Interviewer: The target is 2-amino-4-hydroxy-6-hydroxymethyldihydropteridine pyrophosphokinase, a folate synthesis enzyme from Leptospira. Its sequence is: MKYSNIAFLSLGSNIGDRHHFMDQAIWEISTLPELQILKQSERLETAPLENTNQPYFLNQILKVMVSSAFTLPCLLDSLQGIEDKLGRKRRSWKGPREIDIDILTYEAVVMKTDFLHLPHHSLYSRPFIKQLLTDMGEIGVYALYTELNHEKHYSTV

The starting design, an 88-residue minibinder, is: MKLTKKEKEQIQFYVGVQKLFERNKDKGPKEQEKIVIEHGISPKNAKKLVKLNYKIVKENDSDDEYQKQLMKIMKDFTKEEKEIIMSI

Computed backbone of the complex, before any changes:
């Protein structure tokens, strides 16, 4: 029996035709033979937190099934490749982006490296993430981590 | 940012170990050790993994300490043993 891995992805766009970039990102993800999109949240618009002159963000969460043959490093590389393909020019530090694709969770894995943090910090720091997960019936993701870290720092913010 | 080959191996080893113990979390340490050996890991290295997992659960060690100890243990694994873990 082949095991499959569940991951949650956060997609964001705050420049240009944001719906178009979201549609293209979802299309690119759907063409990866090692991935299957299981659920898509509704799209939610949020205001920029740090620079009020930036356009509003359009946000969406995907639940995906990742083939057991497709490693986490391969997933990360593929998603970064999609970002690069669709967002050909970075304009400024923390400025507008055509598309951002973040891995929020990968199974119940906890990892803190210079290049990958699981669970993603936004799971706890961004209320819209909790809203979208609730709306798609996946709030149970938060329970995976409270049992793994009995004493520390994953607050119920 | 591009991951180095070493970083990719470390990530996938970490994933393999976590998946292995999550799938067998309902079993005691002796049975877990047997399962690790059945995958093709030497008894010495299987014991190191089980001891680390049991220690973390029982002592509530931080994620950072777990990662440091796991990477130290990974250095003692043969190439073949690493490939076994990374394919889980």
């Amino acid at each position: 029996m082949k095991y499959s891995n569940i991951a949650f992805l956060s997609l964001g766009s705050n420049i240009g035709d944001r719906h178009h970039f979201m549609d293209q990102a979802i299309w690119e993800i759907s063409t990866l033979p090692e991935l299957q999109i299981l659920k898509q949240s509704e799209r939610l618009e949020t205001a920029p937190l740090e620079n009020t002159n930036q356009p509003y963000f359009l946000n969406q969460i995907l639940k995906v099934m990742v083939s057991s043959a497709f490693t986490l490093p391969c997933l990360l590389d593929s998603l970064q490749g999609i970002e690069d393909k669709l967002g050909r020019k970075r304009r400024s530090w923390k400025g507008p982006r055509e598309i951002d694709i973040d891995i929020l969770t990968y199974e119940a894995v906890v990892m803190k490296t210079d290049f990958l943090h699981l669970p993603h910090h936004s799971l706890y720091s961004r209320p819209f993430i909790k809203q979208l997960l609730t709306d798609m019936g996946e709030i149970g993701v938060y329970a995976l981590y409270t049992e793994l870290n009995h004493e520390k720092h994953y607050s119920t913010v | 940012m591009k991951l180095t080959k070493k970083e990719k191996e470390q990530i996938q080893f970490y994933v393999g170990v976590q998946k292995l113990f999550e799938r067998n979390k309902d079993k005691g340490p002796k049975e877990q050790e047997k399962i690790v050996i059945e995958h093709g890991i030497s008894p010495k290295n299987a014991k190191k993994l089980v001891k680390l997992n049991y220690k973390i659960v029982k002592e509530n060690d931080s994620d950072d300490e777990y990662q440091k100890q796991l990477m130290k243990i990974m250095k003692d694994f043969t190439k073949e043993e690493k490939e076994i873990i990374m394919s889980i």

Where does it sit?

Designer: Against a patch of helices, strands and loops, mainly through its first helix. All structures and outcomes here are computed predictions, not measurements. Each variant mutates the template, meaning the best binder so far, and is compared with it.

Interviewer: Describe the change in predicted affinity from R23->I.

Designer: It holds steady. Neither side chain keeps a contact from this spot in helix 1, though the binder shifts and its Q12 loses a hydrogen bond to the backbone of target L72.

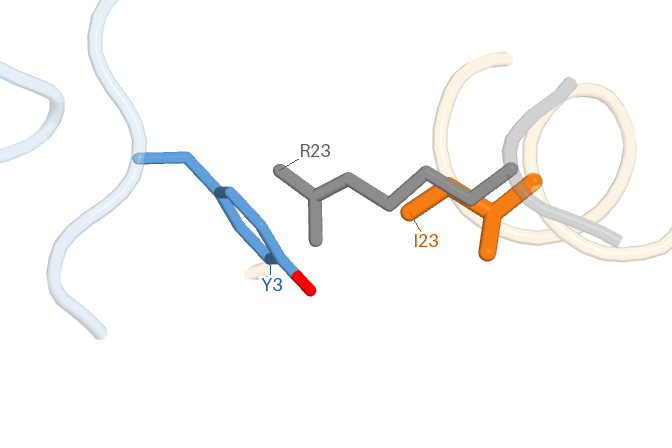
R23->I near target Y3, with the old side chain gray, the new one orange and target residues blue. Here and below, any dashes link polar atoms that lie close in one sampled model; the text goes by what most predictions agree on, which may be fewer bonds.

Interviewer: In your opinion, does Q12->F + Q18->L push affinity up or down?

Designer: Far down, by prediction. These helix 1 glutamines hydrogen-bond to the target backbone, Q12 at L72 and Q18 at V110. Hydrophobic side chains cannot, which may explain why no reliable binding arrangement emerges.

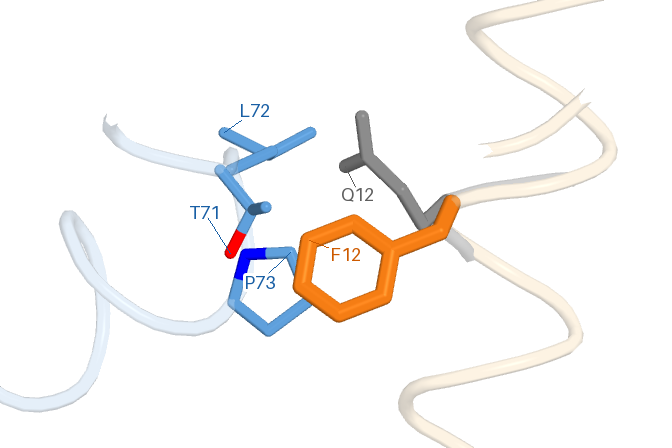
Q12->F overlaid on the template's pose, beside target T71, L72 and P73.

Interviewer: If R23->F were built, would it beat the template?

Designer: Probably not; they're predicted to be even. The ring reaches target K2, but the binder shifts, separating its M1 from target F115 and its V15 from target Y106.

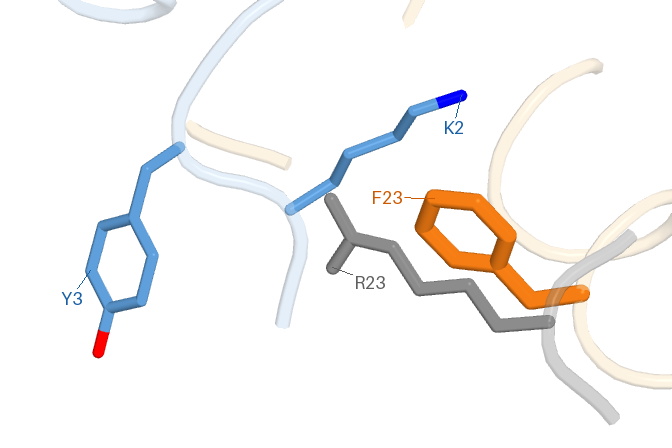
R23->F with target K2 and Y3.

Interviewer: Consider I11->L + R23->I. Does it raise, lower or preserve binding?

Designer: It preserves predicted binding. I11, in helix 1, nestles among target L72, P73, M111 and F115; leucine touches P73, M111 and L116, so that hydrophobic patch seems to accept either shape. Position 23 stays free. Three hydrogen bonds to the target backbone disappear, perhaps offset by new packing from helix 4.

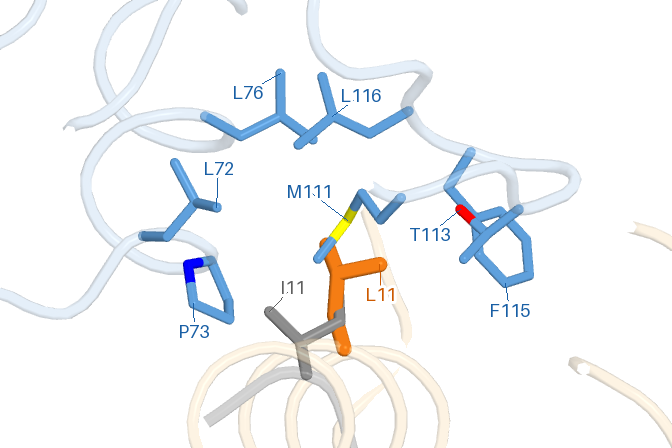
I11->L among target L72, P73, M111, F115 and L116.

Interviewer: I wonder whether I56->W makes this a weaker binder.

Designer: Stronger, in fact, as modelled. Isoleucine in helix 3 has no lasting contact, whereas tryptophan reaches target V110 and N149 as the binder shifts. Its large ring probably bridges a gap. This becomes the template.

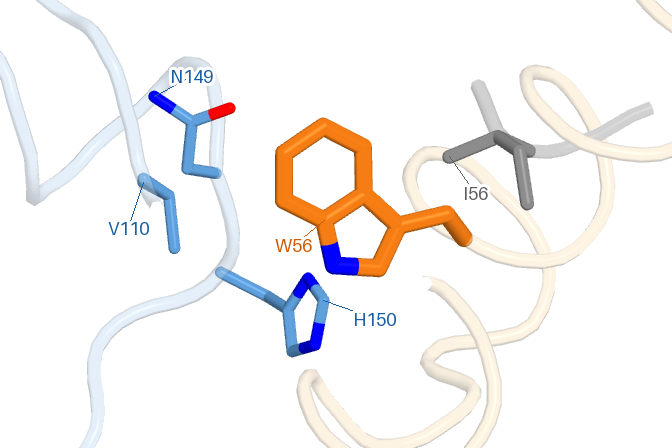
I56->W with target V110, N149 and H150.

Interviewer: Does K8->S + M74->F leave affinity intact?

Designer: Predicted affinity actually increases, and both mutations carry forward. Serine in helix 1 still touches target P73 but gives up lysine's salt bridge to D77. Position 74, in helix 4, has no stable target contact before or after. Binder Q10 now meets target F115, but the contacts don't clearly explain the gain.

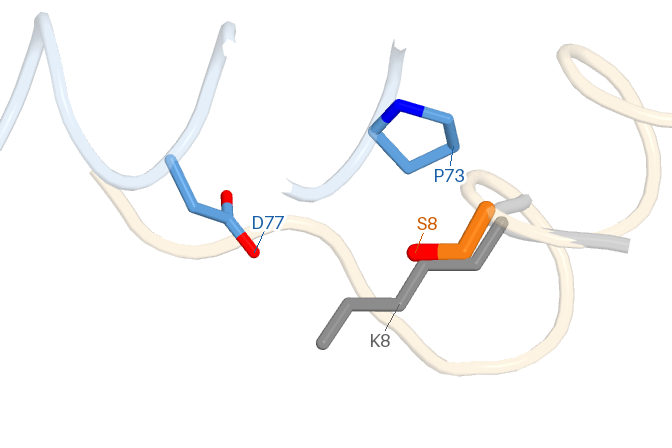
K8->S beside target P73 and D77.

Interviewer: What happens to predicted affinity with R23->W + V57->Y?

Designer: It stays about level. Tryptophan reaches target K2, and tyrosine in helix 3 rests on target L148, where valine only grazed N149. Added aromatic contact apparently isn't enough, and the template stays.

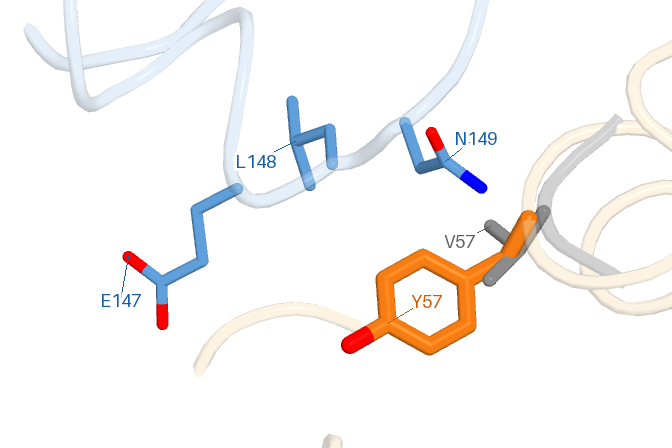
V57->Y with target E147, L148 and N149.

Interviewer: Which way would you say Q12->F + V15->Y moves affinity?

Designer: Sharply down in the prediction, with no dependable placement of the binder. In the template, Q12 lies against target T71 and P73, and V15 against target V109. Two bulky rings may not fit this face of helix 1, though their effects can't be separated.

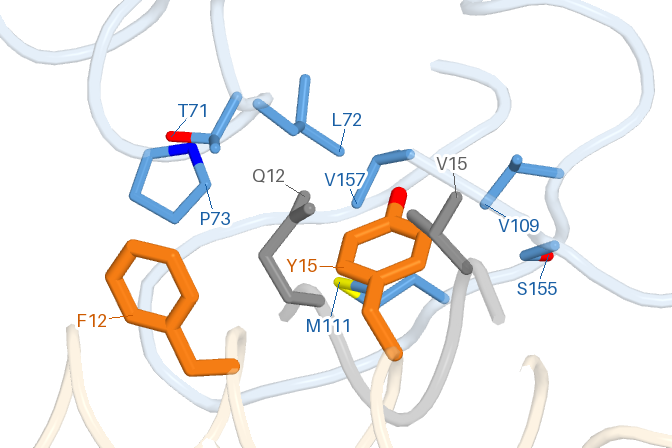
Q12->F + V15->Y near target T71, L72, P73, V109 and M111.

Interviewer: Would I11->V + D63->P, once built, outdo the template?

Designer: Probably not; it's expected to fall short. Valine keeps isoleucine's partners, while proline in helix 4 keeps target V110 and K112 and adds H153 and Y154. The contacts don't explain the drop; looser packing by valine or proline's rigid backbone might.

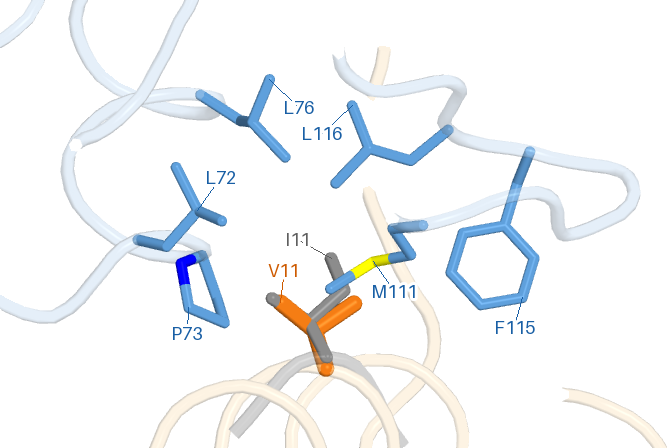
I11->V among target L72, P73, M111, F115 and L116.

Interviewer: Take S8->K. Is binding raised, lowered or preserved?

Designer: Preserved, as computed, so serine stays. Lysine restores the salt bridge to target D77, which seems worth little here, perhaps because water competes for the charges. That points to M74->F as the source of the earlier paired gain.

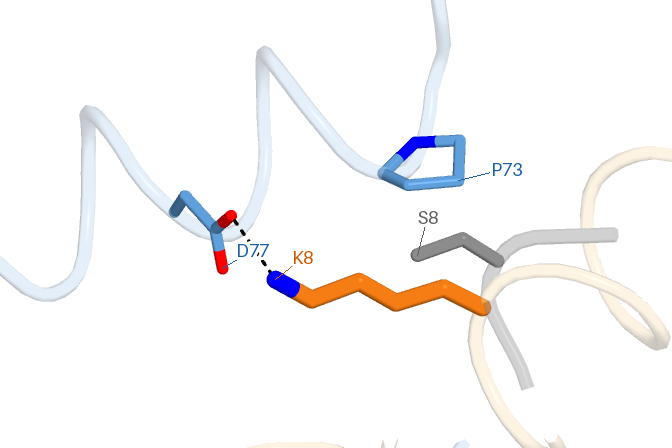
S8->K beside target P73 and D77.

Interviewer: Might Y14->Q weaken the binder?

Designer: No, it's predicted to strengthen it. The template's tyrosine, in helix 1, only leans on target M111. Glutamine keeps that contact and hydrogen-bonds to the backbone of target V110, as tyrosine did in the starting design. A flexible amide may suit that backbone better. This is the new template.

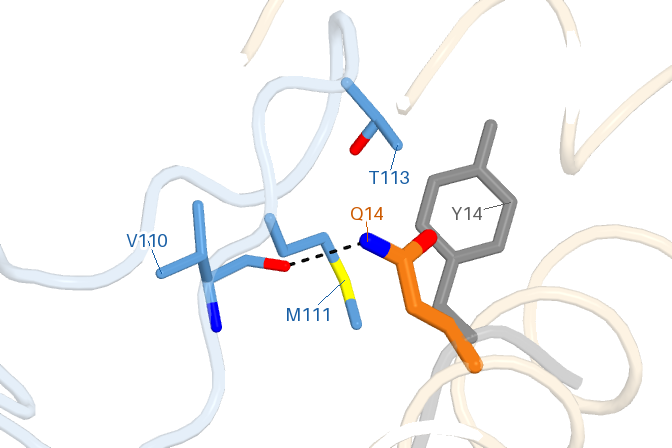
Y14->Q with target V110, M111 and T113.

Interviewer: Does affinity survive E7->F + D63->Q intact?

Designer: No, predicted affinity drops. Position 7, in helix 1, touches target F115 either way, and Q63 adds a hydrogen bond to the backbone of target M111. However, binder I11 loses target F115 and L116, so disturbed hydrophobic packing may outweigh the new bond.

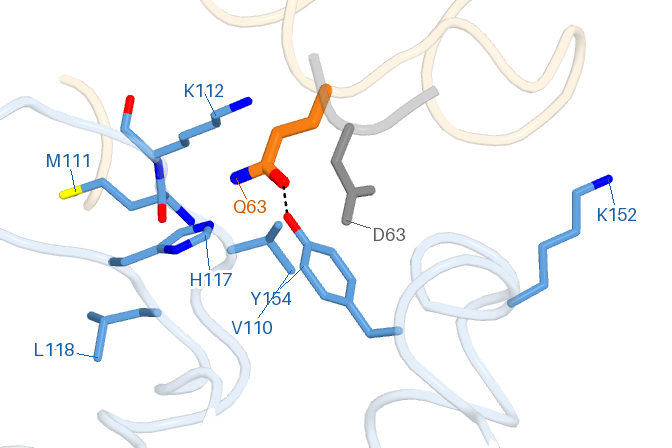
D63->Q near target V110, M111 and K112.

Interviewer: Describe how predicted affinity responds to S8->K + D61->I.

Designer: It rises, and both mutations enter the template. Lysine regains the salt bridge to target D77. Binder D61, in a loop, only brushes target E151, and isoleucine holds no contact there. Lysine alone was neutral on an earlier template, which hints that D61->I matters, but the contacts don't show how.

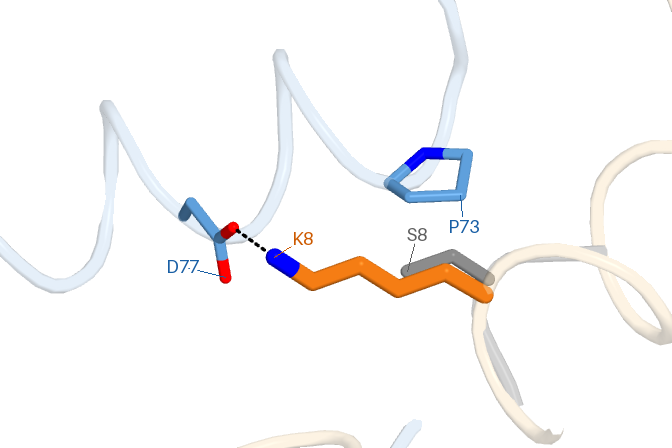
S8->K with target P73 and D77.

Interviewer: What's your view of R23->K + Q67->N: up or down?

Designer: Down, by a large predicted margin. Lysine loses arginine's contact with target Y3. Asparagine in helix 4 keeps glutamine's hydrogen bond to the backbone of target K112 and presses against M111 and K112. Meanwhile, binder Q12 and K19 lose their hydrogen bonds to target L72 and N5. Since other replacements at 23 were tolerated, I suspect the shorter amide strains the fit, but it isn't tested alone.

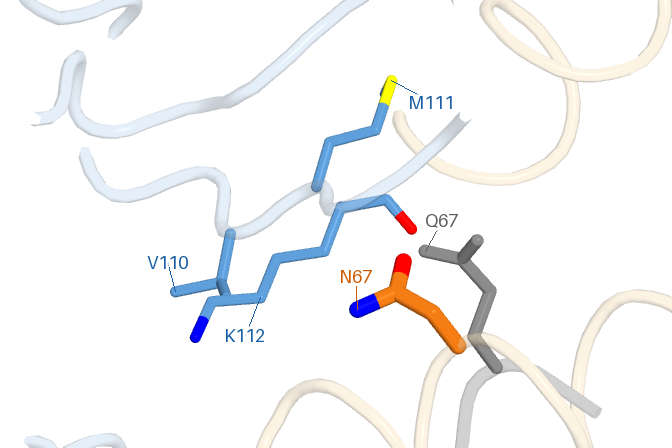
Q67->N with target V110, M111 and K112.

Interviewer: Assuming Q18->V were made, would it bind better than the template?

Designer: Probably not; it's predicted to fall far short. Glutamine lies against target V109 and V110 and hydrogen-bonds to the V110 backbone. Valine touches only target A108, the binder shifts, and its K8 loses the salt bridge. This position appears to need glutamine's reach and polar tip.

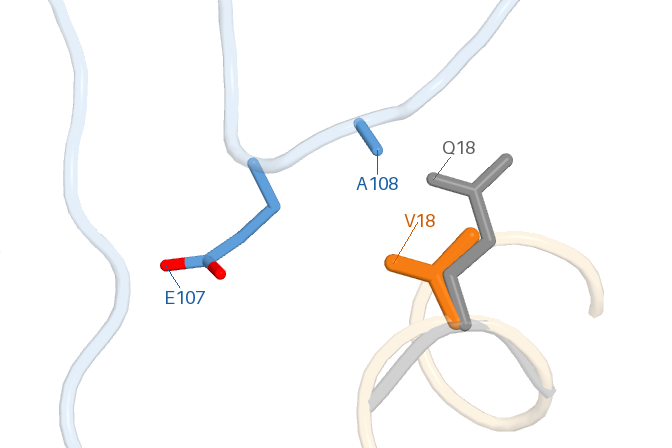
Q18->V near target E107 and A108, with the old binder overlaid on the new pose.

Interviewer: Consider W56->T. Does it raise, lower or preserve binding?

Designer: It lowers predicted binding. Tryptophan spans target V110 and H150, while threonine scarcely reaches L148. The binder shifts, and its D63 leaves target V110. Again, a large side chain seems useful here.

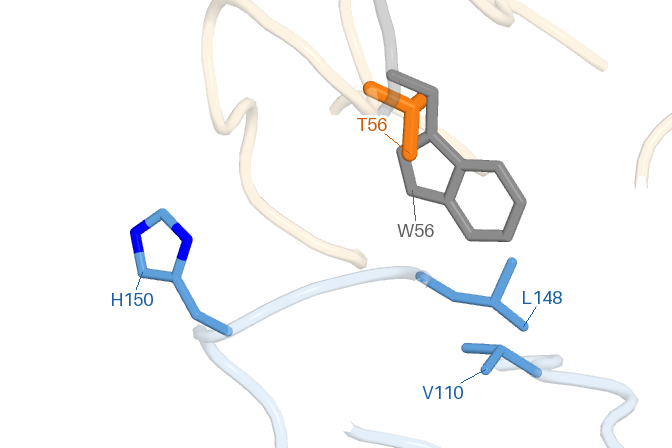
W56->T with target V110, L148 and H150.

Interviewer: Which design comes out best overall?

Designer: The one carrying Y14->Q + I56->W + D61->I + M74->F, with lysine back at 8. It is predicted to bind far better than the start, with a confidently modelled interface. Its sequence is: MKLTKKEKEQIQFQVGVQKLFERNKDKGPKEQEKIVIEHGISPKNAKKLVKLNYKWVKENISDDEYQKQLMKIFKDFTKEEKEIIMSI

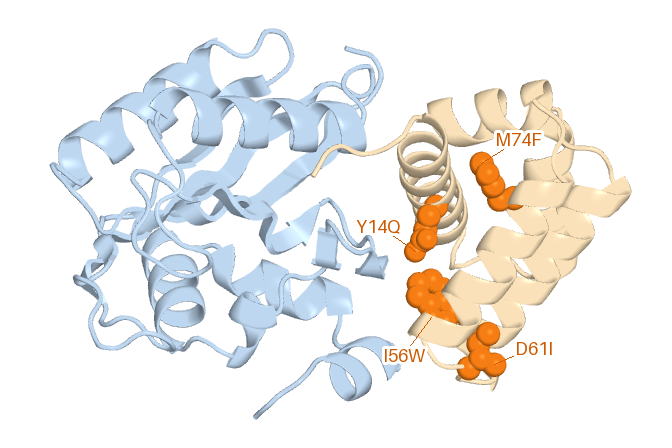
The final complex, with the target pale blue, the binder pale orange and side chains that differ from the start as orange spheres.

Interviewer: So what does this target want from a binder?

Designer: The predictions favor glutamines that reach its backbone: binder Q12 to target L72, Q14 and Q18 to target V110, and Q67 to target K112. They also favor hydrophobic packing, with isoleucine or leucine at binder position 11 against target P73 and M111, compact V15 against target V109, and tryptophan at 56 over target V110 and H150. Binder F74 and possibly I61 seem to help without lasting target contact, while the salt bridge from 8 and aromatic rings at 23 add little.

They disfavor valine at 18 and a small side chain at 56. With less certainty, because these mutations came in pairs, they also argue against aromatic rings at 7, 12 or 15, shorter side chains at 11 or 67, and replacing the binder's D63.